# Fitting a minibinder to a bacterial lysozyme

A glutamate at the end of a helix in the target, a bacterial lysozyme, faced an arginine-rich helix of a 90-residue minibinder, engaging it through both side chain and backbone. All structures and binding effects described here were computed, and none was measured.

Target sequence: MNGTNGTQKGRRINAAGMAILKEREGLFLEAYKCPAGVWTIGYGCTKGIRPGMKITEAEAEEMLRKELAEFEERVEQTLSHIPLNDNQFSALVSLTYNCGPEPIAPGKVIRRCLEKRDYRGAAEGFLLWNKVGQRVLPGLVKRREMEKKLFLSEV

Starting binder sequence: QKKLKLSESTRRYLARKARRILRDMEFKNEKEKEKLAKLLTAIIQNGNYSEDDFEKVFKSAGVDPSDFSMDKEDLYDLLSSFIRKMKKYQ

The two are predicted to dock like this:
Amino acid sequence: MNGTNGTQKGRRINAAGMAILKEREGLFLEAYKCPAGVWTIGYGCTKGIRPGMKITEAEAEEMLRKELAEFEERVEQTLSHIPLNDNQFSALVSLTYNCGPEPIAPGKVIRRCLEKRDYRGAAEGFLLWNKVGQRVLPGLVKRREMEKKLFLSEV
Amino acid sequence: QKKLKLSESTRRYLARKARRILRDMEFKNEKEKEKLAKLLTAIIQNGNYSEDDFEKVFKSAGVDPSDFSMDKEDLYDLLSSFIRKMKKYQ
Repeated sequence: MNGTNGTQKGRRINAAGMAILKEREGLFLEAYKCPAGVWTIGYGCTKGIRPGMKITEAEAEEMLRKELAEFEERVEQTLSHIPLNDNQFSALVSLTYNCGPEPIAPGKVIRRCLEKRDYRGAAEGFLLWNKVGQRVLPGLVKRREMEKKLFLSEV
Repeated sequence: QKKLKLSESTRRYLARKARRILRDMEFKNEKEKEKLAKLLTAIIQNGNYSEDDFEKVFKSAGVDPSDFSMDKEDLYDLLSSFIRKMKKYQ
């Protein structure tokens, strides 16, 4: 049985994974209205955000951790049969938070490699998730390299 | 005349995706970034664009494809990808 933070149970992203998310999502301590007309705060949180809302950095991190719970659960359940160290788990949580669950879906390179315990191949597979449509985005290239480095890092 | 609006959760999802695209791309200048933001916003606000409606998207946003340094085909592909995500999420 895994311990949890408060009422949450399950495996959690580690500090190295959180650092990637904090860097790549950016931080705003006062609610702002994004161009699409949606109130946003913290590391990109949009649920329940009101005009005039202000938060601390600690509160922004707490909000991010609450959003991450869904993705932590998804990675843990989807890949429960595959041994993952904390860096590998955290890199996959970061990837799926950014891209959704598609990178670890059956038949995808990362998934096929993990099924064979080919962790180096799985790490290379992160680099395939750097596009919107056919266009490679430089920011995604950088983000995927950070996640790959984490995935390959010794615990 | 009211336009069909996306659900609030769909709008939040797409706004987050738009923000990430704008952050993760390289732009020649801030005006190019602002124009792409207008295109993505127009898609989110109108909700029912299809991939065949790019002329309507550009007209609605007040943006010309020639305003971008990227290949027009790449621009259209980026917008198509965004529209497909919008439709999937609905």

That glutamate was Glu25. The binder's helix 1 ran past it, reaching from the target's Thr46 and Lys47 to its Gly139 and Leu140. Binder helix 2 rested against target Ala36, while helix 4 lay along the target loop from Val132 to Arg135. Each mutant was made from the best design so far, initially the starting sequence.

## Helix 4 and the Val132 loop

The change L78V shortened a leucine in binder helix 4 that only grazed target Val132 and Arg135. In the prediction, this mutant underperformed the starting design by a wide margin. Val78 packed against both target residues, and binder Asp74 also packed against Arg135, but binder Arg16 lost its links to target Gly44 and Glu67. Closer packing on one side may have come at the expense of polar contacts on the other.

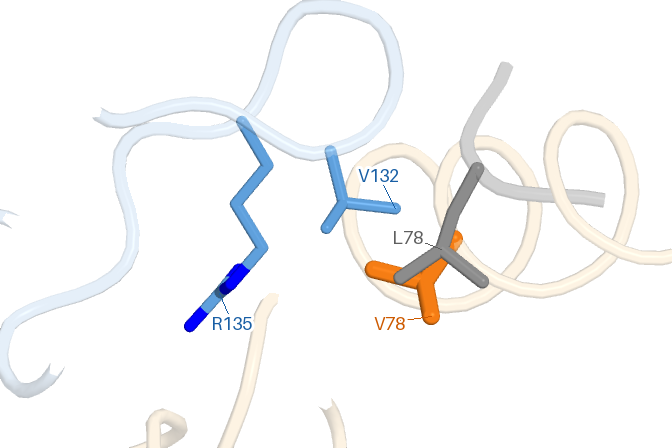
L78V beside target Val132 and Arg135, with the old side chain in gray, the new one in orange and target residues in blue. Dashes in these pictures mark polar contacts in a single prediction; some don't hold up in repeat predictions, and the text doesn't count them.

## Helix 1 and the neighboring loops

R16P replaced a helix 1 arginine that formed a salt bridge with target Glu67 and hydrogen bonds with Tyr97 and the Gly44 backbone. Set against the starting design, the mutant was predicted to bind far more weakly. No reliable bound arrangement emerged. Proline cannot supply those side-chain interactions, and its lack of a backbone NH may also have disturbed the helix.

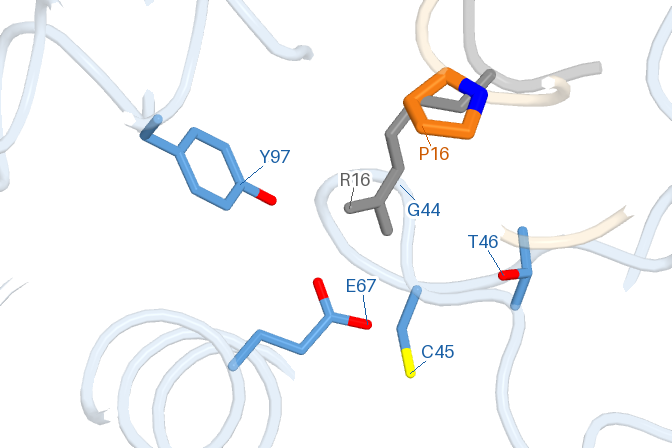
R16P with target Gly44, Glu67 and Tyr97.

R16L/D24Y replaced the same arginine along with binder Asp24, which paired with target Arg24, packed against Leu137, Gly139 and Leu140, and shared a backbone hydrogen bond with Gly139. Introduced into the starting design, the pair produced a large loss in computed binding. The binder could not be placed with confidence. Salt-bridging groups had been removed at both positions, a plausible cause, though the cost of each change could not be separated.

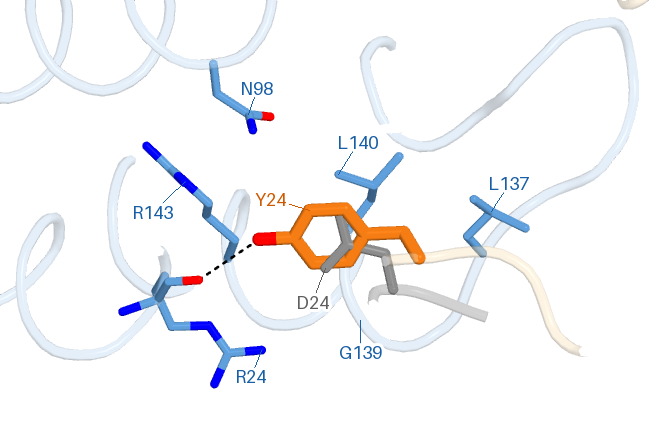
D24Y among target Arg24, Leu137, Gly139 and Leu140.

R16Y put an aromatic ring where the binder's arginine had reached target Gly44, Glu67 and Tyr97. On this prediction, the change would make binding much weaker. The modelled complex was too uncertain to interpret. Tyrosine can donate a hydrogen bond, but its rigid, neutral side chain was probably a poor substitute for a flexible cation beside Glu67.

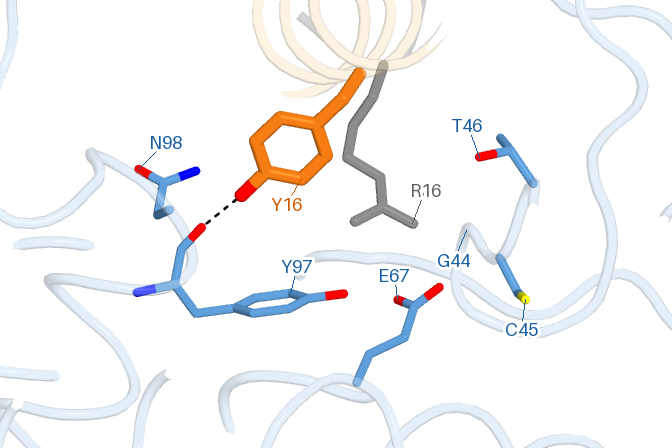
R16Y near target Gly44, Glu67, Tyr97 and Asn98.

One turn earlier in helix 1, R12Q changed an arginine that lay against target Thr46 and Lys47. When it came to this mutant, predicted binding got worse. Gln12 kept the Thr46 packing and added a hydrogen bond to its backbone, but no longer reached Lys47. Elsewhere, binder Arg23 settled against target Glu25, close to the like charge of target Arg143. The lost packing and added repulsion may have outweighed the new bond.

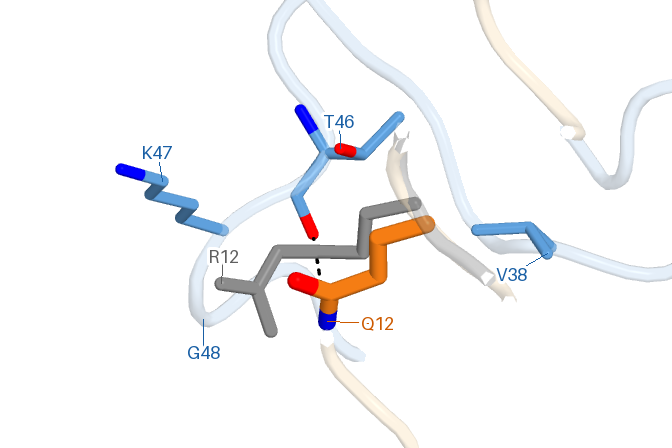
R12Q alongside target Thr46 and Lys47.

R19Y/D24E was examined next. Binder Arg19 had held target Glu25 by a salt bridge and a hydrogen bond to its backbone, while binder Asp24 had paired with target Arg24 beside Gly139. Predicted binding was greatly diminished, and no dependable pose was found. Tyrosine removed a charge facing Glu25, and glutamate kept its charge but extended it by one carbon. Either change, or both, could have spoiled the fit.

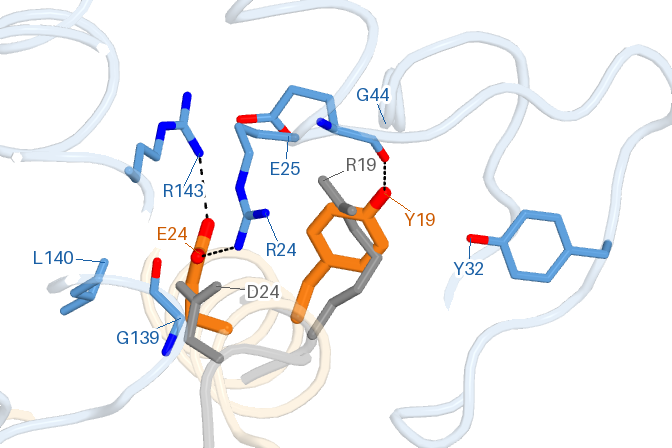
R19Y/D24E with target Arg24, Glu25, Tyr32 and Gly139.

R23Y altered a helix 1 arginine that only brushed target Arg24, Glu25, Gly26 and Phe28. The mutant fell far short of the starting design in computed binding. It yielded no trustworthy complex, and the arginine's faint contacts did not explain so large an effect. Perhaps a broad ring had too little room next to the target backbone.

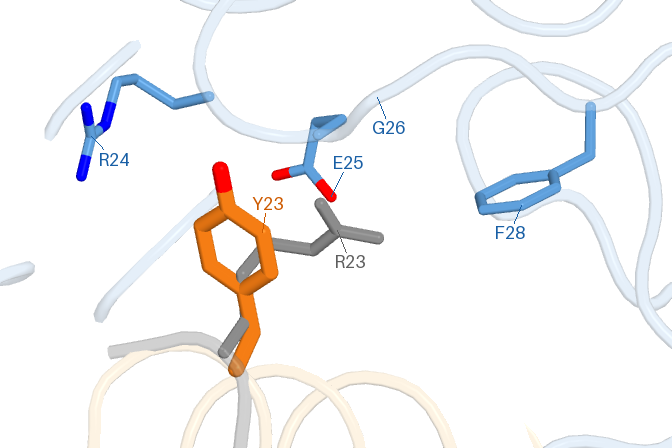
R23Y facing target Arg24, Glu25, Gly26 and Phe28.

E26P/M70N changed two binder loop residues: Glu26, which rested on target Pro138, and Met70, which leaned on target Arg135. Compared with the starting design, this mutant was expected to bind much more weakly. Its position on the target remained unresolved. Proline restricts the backbone and asparagine offers less nonpolar surface than methionine, so either loop might have lost its fit.

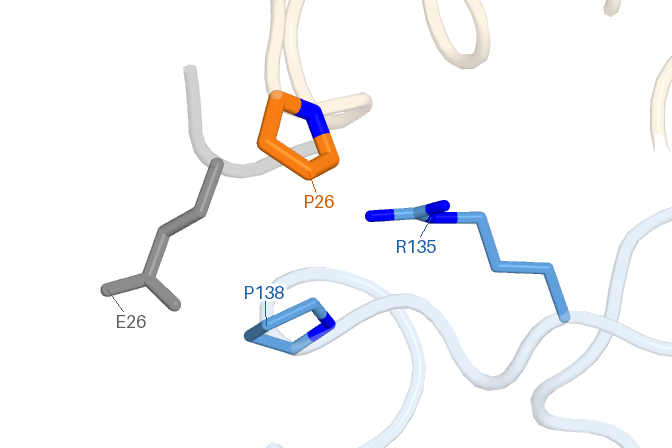
E26P with target Pro138 and Arg135.

R23N returned to the binder arginine at the edge of target Arg24 and Glu25, this time with a small amide. In the starting design, it produced a loss in predicted binding. Asn23 hydrogen-bonded to the Glu25 backbone, and binder Arg11 and Arg20 gained bonds to the backbones of target Gly37 and Tyr97, respectively. However, binder Arg16 lost its bond to target Gly44, and binder Met25 left target Arg135. Since both a ring and a small amide fared worse, arginine's reach or charge probably mattered at position 23.

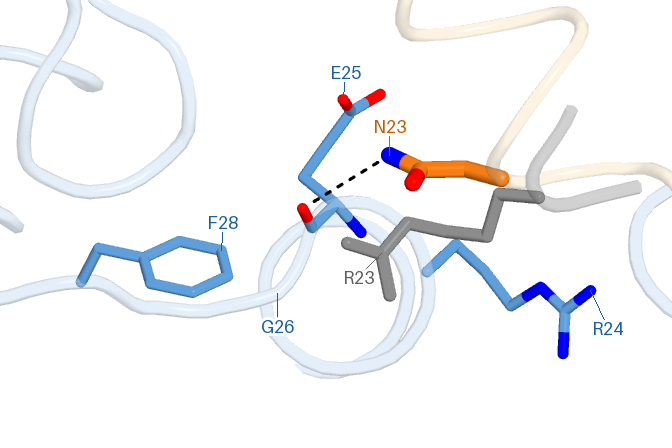
R23N next to target Arg24, Glu25, Gly26 and Phe28.

R16K exchanged one positive side chain for another at the binder position contacting target Gly44, Glu67 and Tyr97. By this prediction, the change would make binding stronger, and the mutant became the best design so far. Lys16 kept the salt bridge and the hydrogen bonds, so the contacts alone did not explain the gain. Its compact ammonium group may have fitted among these partners more easily than arginine's broad guanidinium.

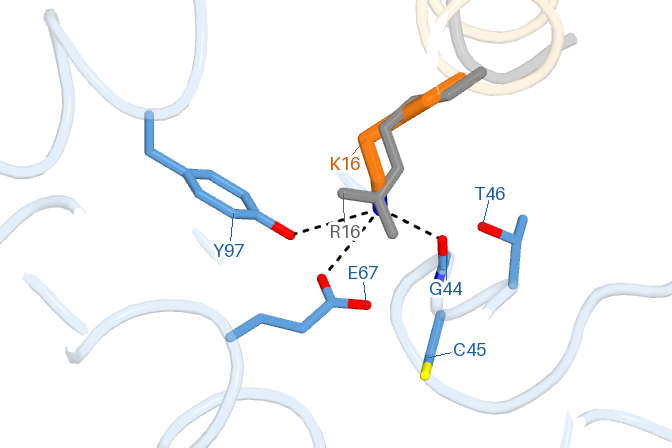
R16K amid target Gly44, Glu67 and Tyr97.

With Lys16 carried forward, R11Q/K16R restored the arginine facing target Gly44, Glu67 and Tyr97 and replaced binder Arg11, which skimmed target Val38. For this pair, modelled binding got much worse. Gln11 still made only glancing contact, while Arg16 kept the Glu67 salt bridge without the hydrogen bonds. This agreed with the earlier preference for lysine, although R11Q may also have contributed.

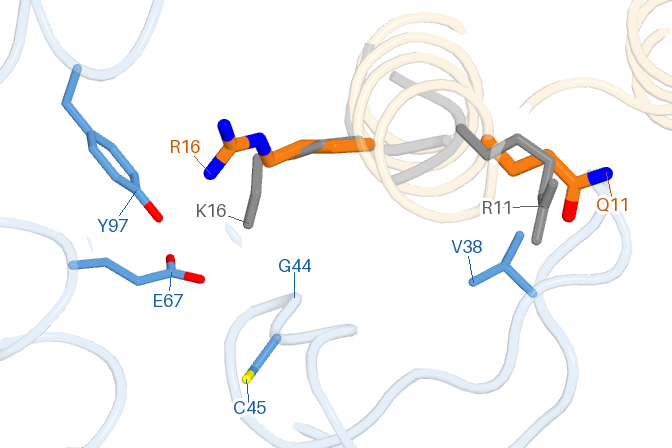
R11Q/K16R with target Val38, Gly44, Glu67 and Tyr97.

## The surface around Val132

Next came S81A/K87D, both in binder helix 4. Ser81 had packed against target Val132 and hydrogen-bonded to the Gly133 backbone, whereas Lys87 had no lasting target contact. Predicted binding was enhanced, and both changes joined Lys16 in the best design so far. Ala81 gave up the hydrogen bond but stayed on Val132, where binder Leu78 now packed too. Binder Lys17 lost its bond to the backbone of target Asn98, and Asp87 remained off the interface. Alanine favors helices and suits a nonpolar neighbor, which might explain the gain, but the charge reversal could also have helped against a positively charged target.

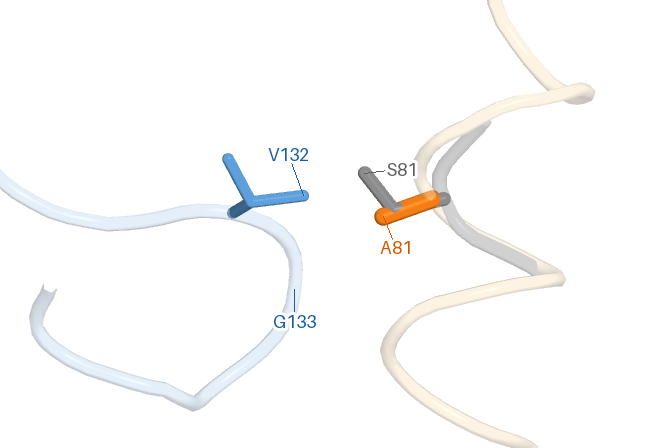
S81A beside target Val132 and Gly133.

K28F/L78V combined a change at a binder loop lysine that had no regular target partner with a shortening of Leu78, now seated on target Val132. The mutant was predicted to underperform the best design so far by a long way, and its bound geometry was uncertain. L78V had already been costly alone in the starting design, making it a likely contributor, though the effect of Phe28 was not isolated.

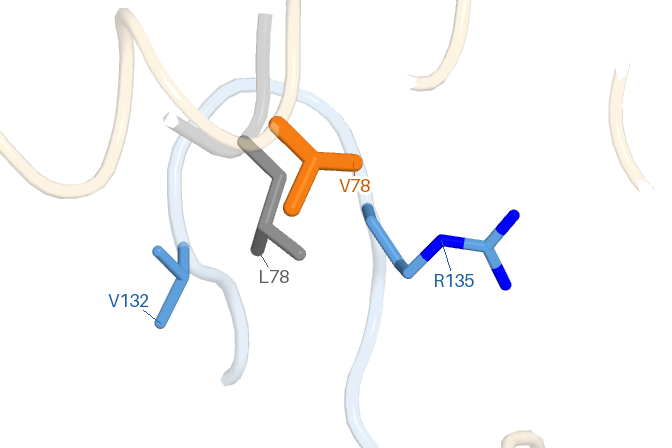
L78V, laid onto the earlier design's pose, with target Val132 and Arg135.

## The Glu67 site and the flanking target loops

K16Q/M70E neutralized the binder lysine linked to target Gly44, Glu67 and Tyr97, and put an acid in place of the methionine lying on target Arg135. Relative to the best design so far, the mutant bound far more weakly in the prediction. Glu70 formed a salt bridge with Arg135, and binder Met25 packed there too, but Gln16 retained only the Gly44 bond. The new charge pair apparently could not make up for the losses, although the two changes were not tested apart.

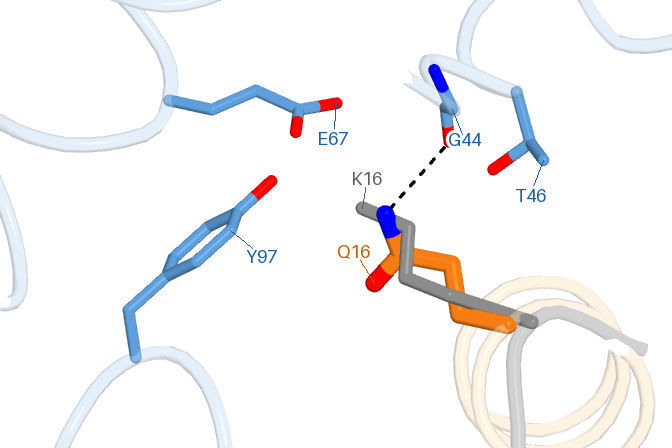
K16Q near target Gly44, Thr46, Glu67 and Tyr97.

A37S added a hydroxyl to an alanine in binder helix 2 that had no consistent target contact. Introduced into the best design so far, it produced essentially no net change in predicted binding and was not kept. Ser37 grazed target Pro35, while binder Arg23 and Met25 gained packing on target Arg24 and Arg135, respectively. This rim position seemed to accept either small side chain.

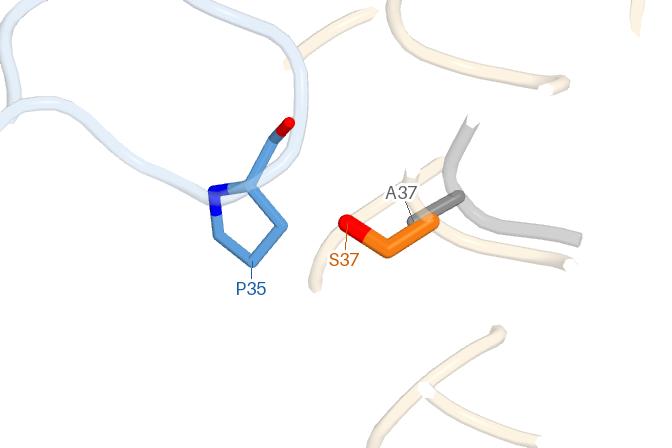
A37S next to target Pro35.

K28F/D74E again replaced the binder loop lysine that lay off the interface, and lengthened Asp74 in helix 4, by now only lightly in touch with target Arg135. On this prediction, the pair would make binding much weaker. No reliable pose was available to explain why. Both mutants containing Phe28 fared badly, which cast suspicion on it, but each also carried another change.

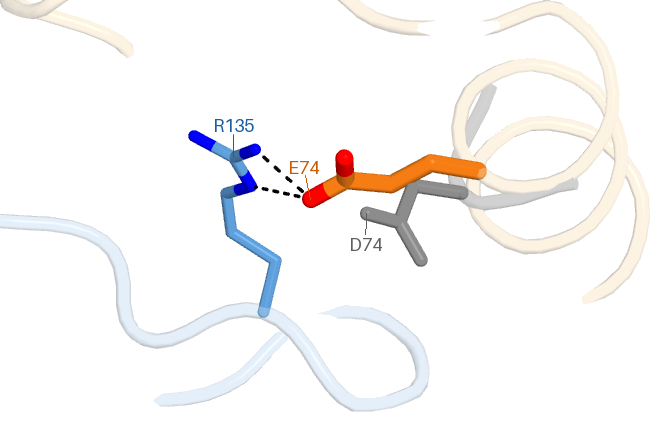
D74E beside target Arg135.

## The interface as a whole

The best design overall carried R16K/S81A/K87D. It was predicted to bind far better than the starting design, with a confidently modelled interface.

Final binder sequence: QKKLKLSESTRRYLAKKARRILRDMEFKNEKEKEKLAKLLTAIIQNGNYSEDDFEKVFKSAGVDPSDFSMDKEDLYDLLSAFIRKMDKYQ

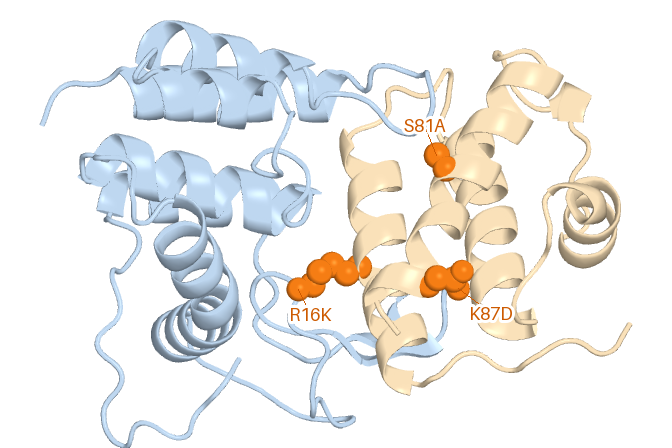
The whole final complex, with the target in pale blue, the binder in pale orange and the side chains of R16K/S81A/K87D as orange spheres.

The predictions favored a helix 1 whose charged side chains met specific target partners. Binder position 16 did best with lysine reaching target Glu67, Gly44 and Tyr97. Arginine came second, and every mutant with a neutral residue there fared far worse. Binder Arg19 and Arg20 paired with target Glu25, while binder Asp24 paired with target Arg24 and fitted against Gly139, though positions 19 and 24 were changed only in combinations and position 20 never. Arginine was also preferred at binder position 12, on target Thr46 and Lys47, and at position 23, which ended up bonded to the backbone of target Arg24 and Glu25.

Around target Val132, the favored design presented a nonpolar patch of Ile21, Leu78 and Ala81, with Asp87 away from the interface. Binder Asp77 and Met70 held target Gln134 and Arg135, and binder Thr41 and Ile44 covered target Ala36.

The predictions argued against proline at binder position 16, tyrosine at 16 or 23, and valine at 78, and less directly against Phe28 and the E26P/M70N pair. Above all, they discouraged gaining contacts elsewhere at the cost of the polar network around position 16.